Client: What is the target, and where does the binder sit?

Consultant: It is a CBS domain-containing protein from Acidobacteriota, possibly just one domain of it. The site spans loops, strands and a helical face, mixing hydrophobic and charged side chains.

Client: Our target sequence is: MILIRDVISDREGYSVHASQTVLEAAQFMAARNIGAVCVVDDDGQLQCVLSERDILKKVVAENLNPADVKVSAIANEPRAIIRCDERPHDAIMRMEQIGSRHLPVFDEDRWVGMLSIRDLLRVEVGEQGDELKLLHDYISQ

The starting minibinder, 84 residues long, is: DARPLYVATITPIRPDLLIVSAEPADPGDDGRRGPGNPFLQVRLPKELAALSRRERREIAARAFEAFAAERGIPYEQSERDRRR

Predicted structure:
Amino acid sequence: MILIRDVISDREGYSVHASQTVLEAAQFMAARNIGAVCVVDDDGQLQCVLSERDILKKVVAENLNPADVKVSAIANEPRAIIRCDERPHDAIMRMEQIGSRHLPVFDEDRWVGMLSIRDLLRVEVGEQGDELKLLHDYISQ
Amino acid sequence: DARPLYVATITPIRPDLLIVSAEPADPGDDGRRGPGNPFLQVRLPKELAALSRRERREIAARAFEAFAAERGIPYEQSERDRRR
């Protein structure tokens, strides 16, 4: 059984600091082709979440200069999270429930990263054969 | 029509923010019969955020208990949270 810890293993978490500008956050996100980042404090603790939709709605659509807006001014409190010991299916359902494509990931009380629906879609495609694999192994014996 | 039994886990994010999330106790249950797996965002006012970690978890647990009772959600606390 694959767990969320397996999905995010061996990869860099995506975060920005609460004191950074929206321009800096947008540049960070664009360089990595990601739609959301976790906003952390000096201790690496999760404070809030910033999405490209937030930037569109709260900065661009409001005709504000992103260089003049701090991330902390527009980022949102997390509505939900996912734990490392949960399953991809649980994460997909939670994303659907809150209308989000991303969830902050926790190992007990420690923030460890951000999960995207792309991460889960890759896992589901790679695992679509789990049942078929078991049947194949049984028949081949 | 019967709701599955859930296991609820409390995750403190910040002193003033905790998330209670639940998942079916039976790993074979995908939760498709209901409105999805329950979760609750618990935001604490400044006075309550200053309480101990144990006290803040207890407040979140009570908030989820009320939330679950209102919605007819059968649940138990996770083993980690029971040990608190």

Consultant: All the structures and outcomes here are computed, so every verdict on binding is a prediction, not a measurement. Each design is compared with the parent, the best design so far.

Client: Take the binder's asparagine 37 to aspartate and arginine 80 to asparagine. Loop residue Asn37 hydrogen-bonds through its backbone to target Gln97, while helical Arg80 lies against target Glu108 and pairs with Asp109.

Consultant: Predicted affinity is lower, and the binder cannot be placed reliably. Removing a positive charge beside those acidic residues may contribute.

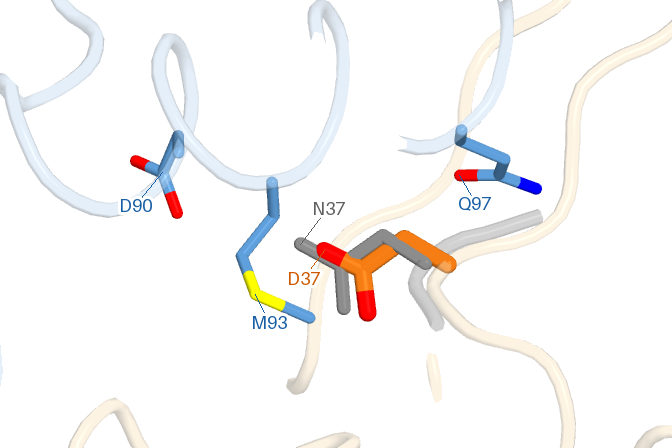
Asparagine 37 to aspartate near target Asp90, Met93 and Gln97, with the old side chain gray, the new one orange and target residues blue. Each close-up shows one of several predicted models, with close polar atoms joined by dashes; the text counts only contacts that most of the models share.

Client: What about proline 12 to arginine and proline 35 to arginine? Pro12, in the first strand, rests on target Asp109; Pro35, in a loop, grazes target Gln97.

Consultant: Predicted binding is sharply reduced, with no dependable pose. Prolines restrict the backbone, so replacing both may loosen the binder's shape.

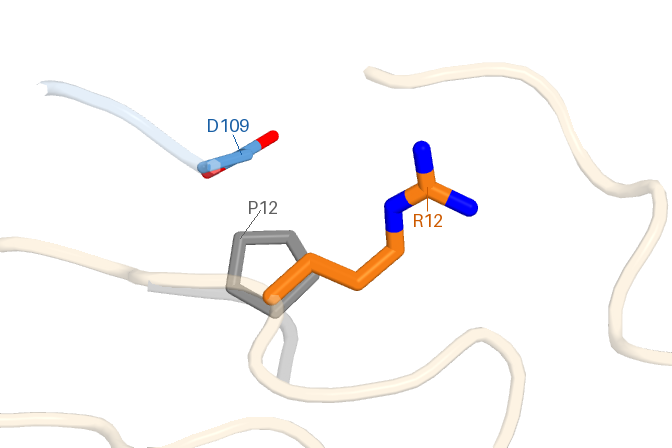
Proline 12 to arginine beside target Asp109.

Client: And leucine 17 to phenylalanine with phenylalanine 39 to tyrosine? Leu17, in the second strand, touches target Glu77 and Pro78; Phe39, in the third, touches target Ala80, Gln97 and Ile98.

Consultant: This design underperforms in silico, and its placement is uncertain. The extra bulk may fit poorly at either position.

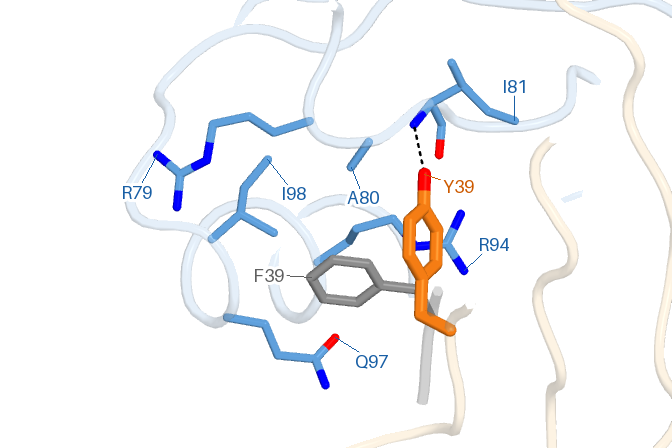
Phenylalanine 39 to tyrosine near target Ala80, Gln97 and Ile98.

Client: Try serine 21 to glutamine and phenylalanine 39 to methionine. Ser21, in the second strand, hydrogen-bonds to target Arg83, and Phe39 has the contacts just described.

Consultant: The modelled interaction gets stronger, making this the parent. Gln21 reaches target Ala80, Ile81 and Arg94 and hydrogen-bonds to Ile81's backbone, while Met39 keeps target Gln97 and Ile98. Glutamine's reach plausibly helps, though methionine's flexibility could too.

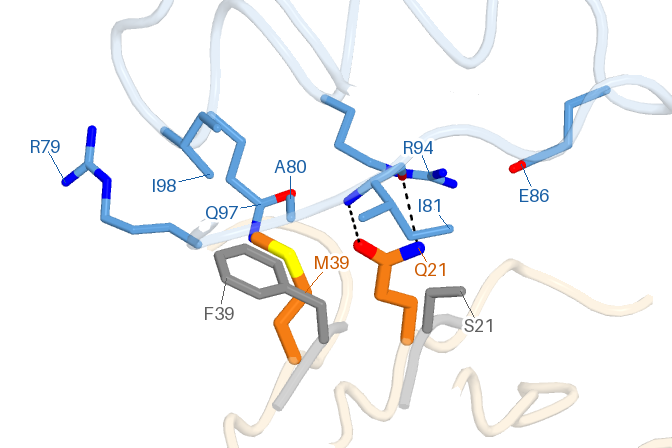
Phenylalanine 39 to methionine and serine 21 to glutamine near target Ala80, Ile81, Arg94 and Ile98.

Client: How about threonine 11 to serine and arginine 43 to leucine? Both are strand residues: Thr11 sits against target Ile81 and Phe106, and Arg43 forms a salt bridge with target Glu77.

Consultant: Expect a much weaker binder; no trustworthy pose emerges. Serine lacks threonine's methyl group and leucine has no charge, so both packing and charge pairing may suffer.

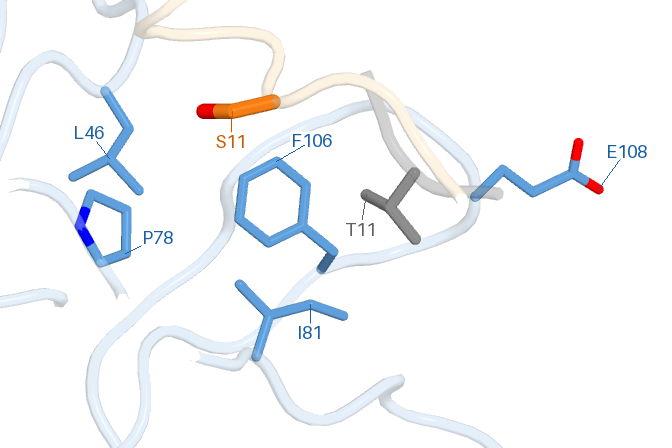
Threonine 11 to serine near target Ile81 and Phe106, with the variant laid onto the parent's pose.

Client: Consider glutamine 21 to serine and arginine 57 to tyrosine. Gln21 has that backbone bond to target Ile81, and helical Arg57 pairs with target Asp109.

Consultant: Predicted binding is reduced. Ser21 only brushes target Arg83 and Arg94, Tyr57 offers Asp109 a hydrogen bond instead of a salt bridge, and binder Met39 slips off target Gln97 and Ile98. Lost reach or lost charge could be responsible.

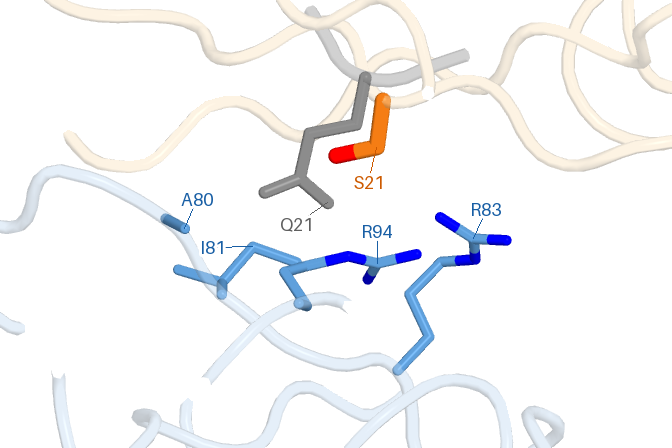
Glutamine 21 to serine near target Ile81, Arg83 and Arg94.

Client: What of leucine 17 to isoleucine and glutamate 23 to aspartate? Leu17 touches target Glu77 and Pro78; second-strand Glu23 pairs with target Arg94, close to the like-charged Glu86.

Consultant: Predicted binding is essentially unchanged, so the parent stays. Ile17 retains only Glu77, and Asp23 has the same charged neighbors, suggesting that a shorter acid suffices.

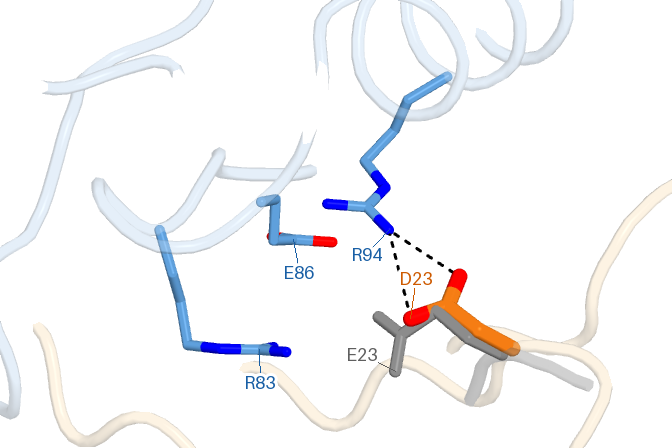
Glutamate 23 to aspartate near target Arg83, Glu86 and Arg94.

Client: Now glutamine 41 to asparagine and glutamate 58 to alanine. Third-strand Gln41 hydrogen-bonds to target Pro78's backbone, while helical Glu58 has no lasting target contact.

Consultant: It outperforms in silico and becomes the parent. Asn41 keeps the bond, and Ala58 stays clear of the target. The contacts don't explain the gain, though a shorter amide has less freedom to lose on binding, and alanine suits helices.

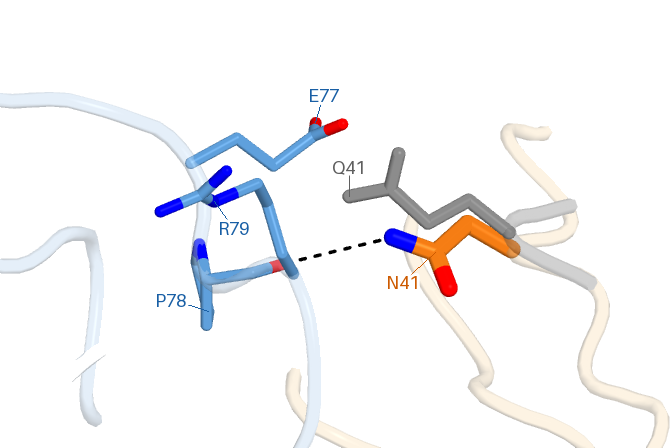
Glutamine 41 to asparagine beside target Glu77, Pro78 and Arg79.

Client: Suppose we change isoleucine 19 to lysine and arginine 32 to tyrosine. Second-strand Ile19 rests on target Ala80; loop residue Arg32 touches target Met93 and pairs with Glu96.

Consultant: The modelled interaction gets weaker. Lys19 touches target Ile81 and hydrogen-bonds to Arg79's backbone, while Tyr32 loses steady contact. A charge may be ill-suited to the small hydrophobic spot at Ala80, though either change could be the cause.

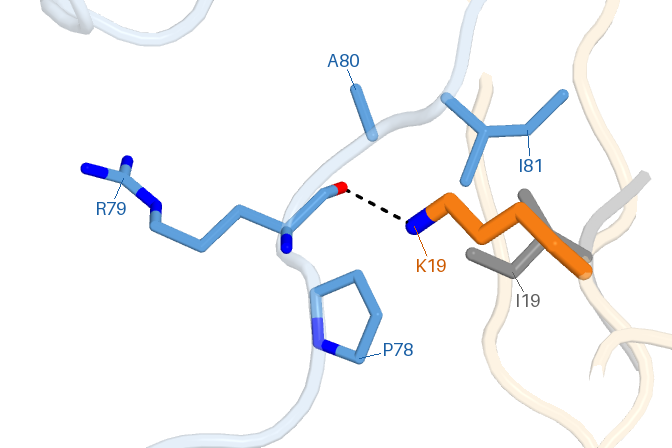
Isoleucine 19 to lysine near target Arg79, Ala80 and Ile81.

Client: And threonine 9 to aspartate with isoleucine 19 to arginine? First-strand Thr9 leans on target Arg83, and Ile19 on target Ala80.

Consultant: Predicted affinity is far lower, and the pose is unresolved. Position 19 again carries a charge, and aspartate generally suits strands poorly; both may matter.

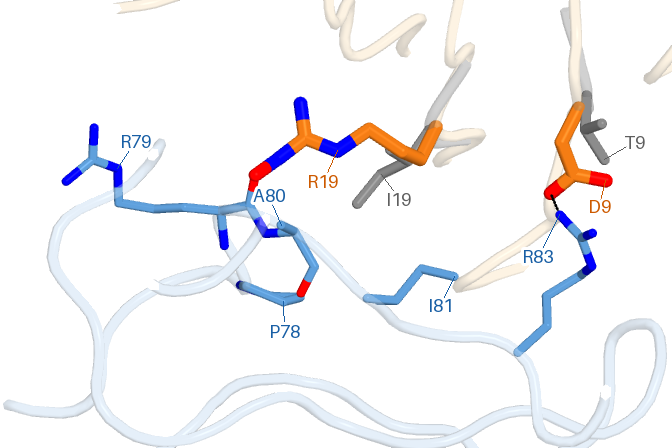
Isoleucine 19 to arginine and threonine 9 to aspartate near target Ala80, Ile81 and Arg83.

Client: What happens with glutamine 21 to serine and glycine 36 to valine? Gln21 contacts target Ile81 and Arg94, and loop residue Gly36 skims target Gln97.

Consultant: That is expected to be a weaker binder. Val36 settles against Gln97, while Ser21 hydrogen-bonds to target Arg83 but gives up Ile81. Both designs restoring serine fall behind, which suggests, without proving, that glutamine's reach matters.

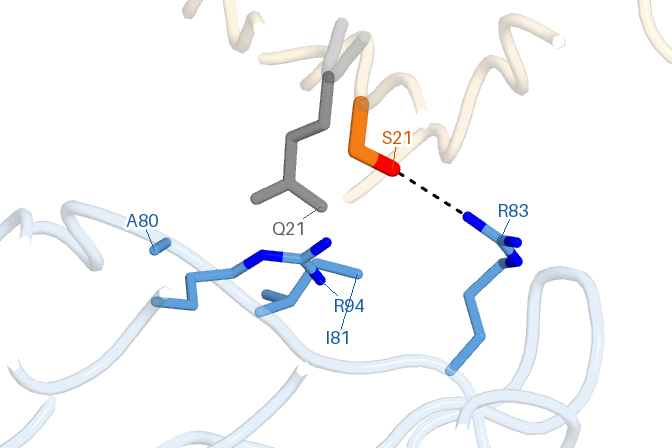
Glutamine 21 to serine near target Ala80, Ile81, Arg83 and Arg94.

Client: Take threonine 9 to isoleucine and arginine 43 to glycine. Thr9 touches target Arg83; Arg43 both touches and pairs with target Glu77.

Consultant: The design underperforms in silico. Ile9 still meets Arg83, but Gly43 makes no steady contact. The missing salt bridge is a plausible cause, consistent with the earlier leucine at 43.

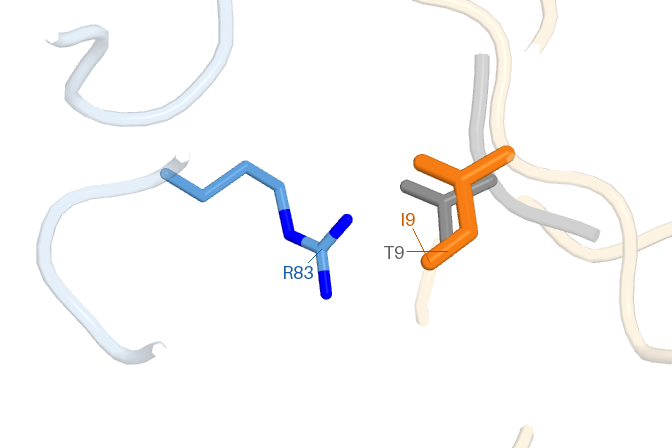
Threonine 9 to isoleucine beside target Arg83.

Client: How do leucine 17 to glutamine and arginine 32 to lysine fare? Leu17 lies against target Glu77 and Pro78, and Arg32 engages target Met93 and Glu96.

Consultant: Predicted affinity is about level, and the parent stays. Gln17 hydrogen-bonds to target Pro78's backbone as binder Asn41 loses that bond, perhaps an even trade. Lys32 merely grazes target Met93, so the Glu96 salt bridge seems dispensable.

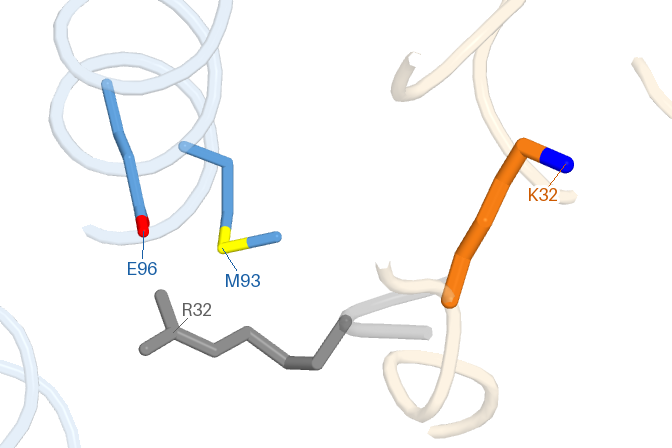
Arginine 32 to lysine near target Met93 and Glu96.

Client: What about leucine 48 to glutamine and phenylalanine 67 to tryptophan? These sit in the first and second helices, neither in steady contact with the target.

Consultant: Predicted binding is improved, and this becomes the parent. The new residues make no steady target contact either, so the interface offers no explanation. The effect may come through the binder's own fold.

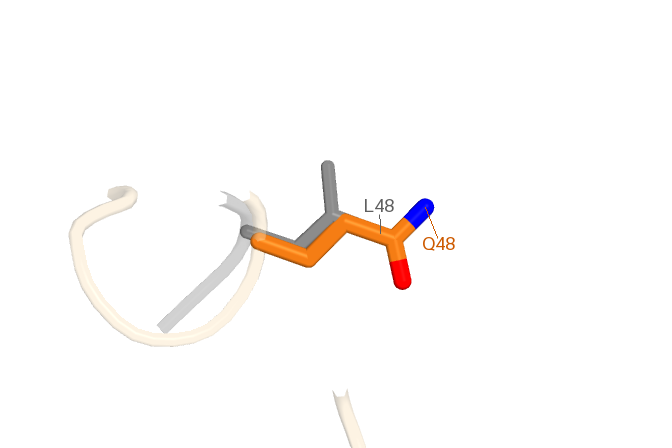
Leucine 48 to glutamine, with no target residue close enough to be drawn.

Client: Try aspartate 30 to alanine and asparagine 37 to valine. Loop residue Asp30 brushes target His89, and Asn37 has its backbone bond to target Gln97.

Consultant: Predicted affinity is lower. Ala30 grazes target His89 and Asp90, and Val37 keeps the bond, so the contacts reveal little. Branched valine may suit the loop's shape less well.

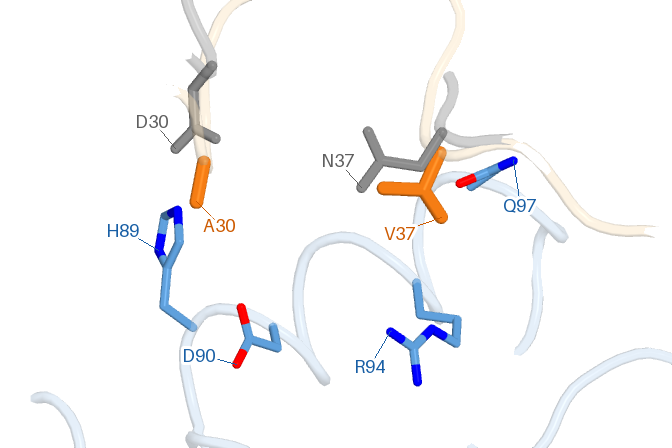
Aspartate 30 to alanine and asparagine 37 to valine near target His89, Asp90 and Gln97.

Client: And threonine 9 to arginine with asparagine 37 to valine? Thr9 rests on target Arg83, and Asn37 bonds to target Gln97.

Consultant: The modelled interaction gets weaker. Val37 keeps the backbone bond, but Arg9 puts a positive charge against Arg83, and binder Ile13 loses target Ile81. Repulsion may contribute, as may the valine.

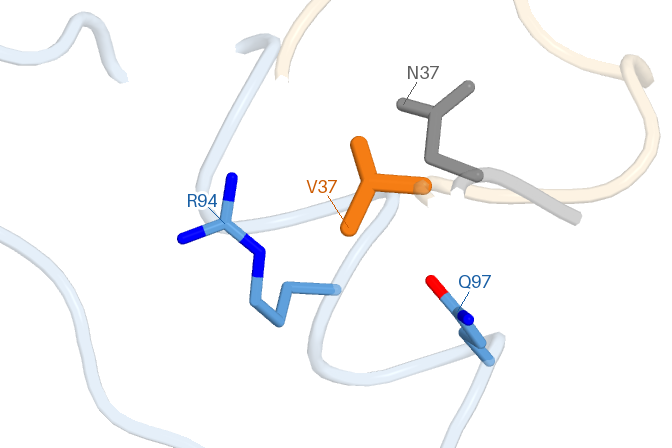
Asparagine 37 to valine near target Arg94 and Gln97.

Client: Which design is best overall?

Consultant: The one carrying Gln21, Met39, Asn41, Gln48, Ala58 and Trp67. It has a confidently modelled interface and is expected to be a much stronger binder than the start. Its sequence is: DARPLYVATITPIRPDLLIVQAEPADPGDDGRRGPGNPMLNVRLPKEQAALSRRERRAIAARAFEAWAAERGIPYEQSERDRRR

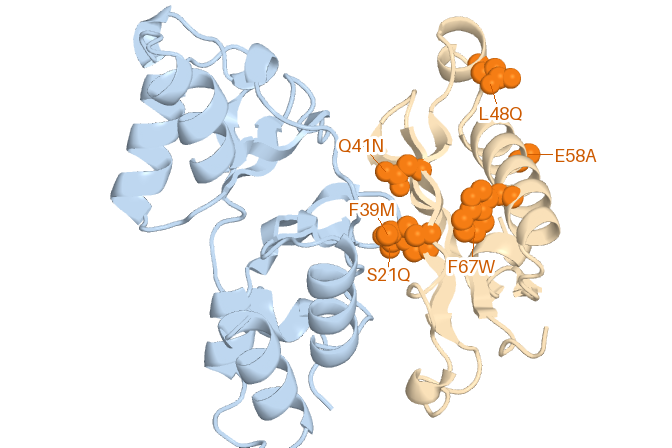
The final complex, with the target pale blue, the binder pale orange and side chains that differ from the start as orange spheres.

Client: So what does this target want from a binder?

Consultant: The predictions favor strands that lay nonpolar surface on its hydrophobic residues: binder Thr11 and Ile13 on target Ile81 and Phe106, Ile19 on Ala80, and Met39 on Ala80 and Ile98. They also favor amides that reach its backbone, with binder Gln21 bonding to target Ile81, and Asn41 to Pro78 and Arg79.

Complementary charges surround this center. Binder Arg14 and Arg43 meet target Glu77, binder Arg53, Arg57, Arg80 and Arg84 meet the target's Glu108–Asp109 loop, and an acid at binder position 23 meets target Arg94.

Since the changes come in pairs, individual blame is tentative. On the binder, the predictions argue against charges at 9 or 19, serine at 21, removing the arginines at 43, 57 or 80, and replacing Thr11, Asn37 or the prolines at 12 and 35.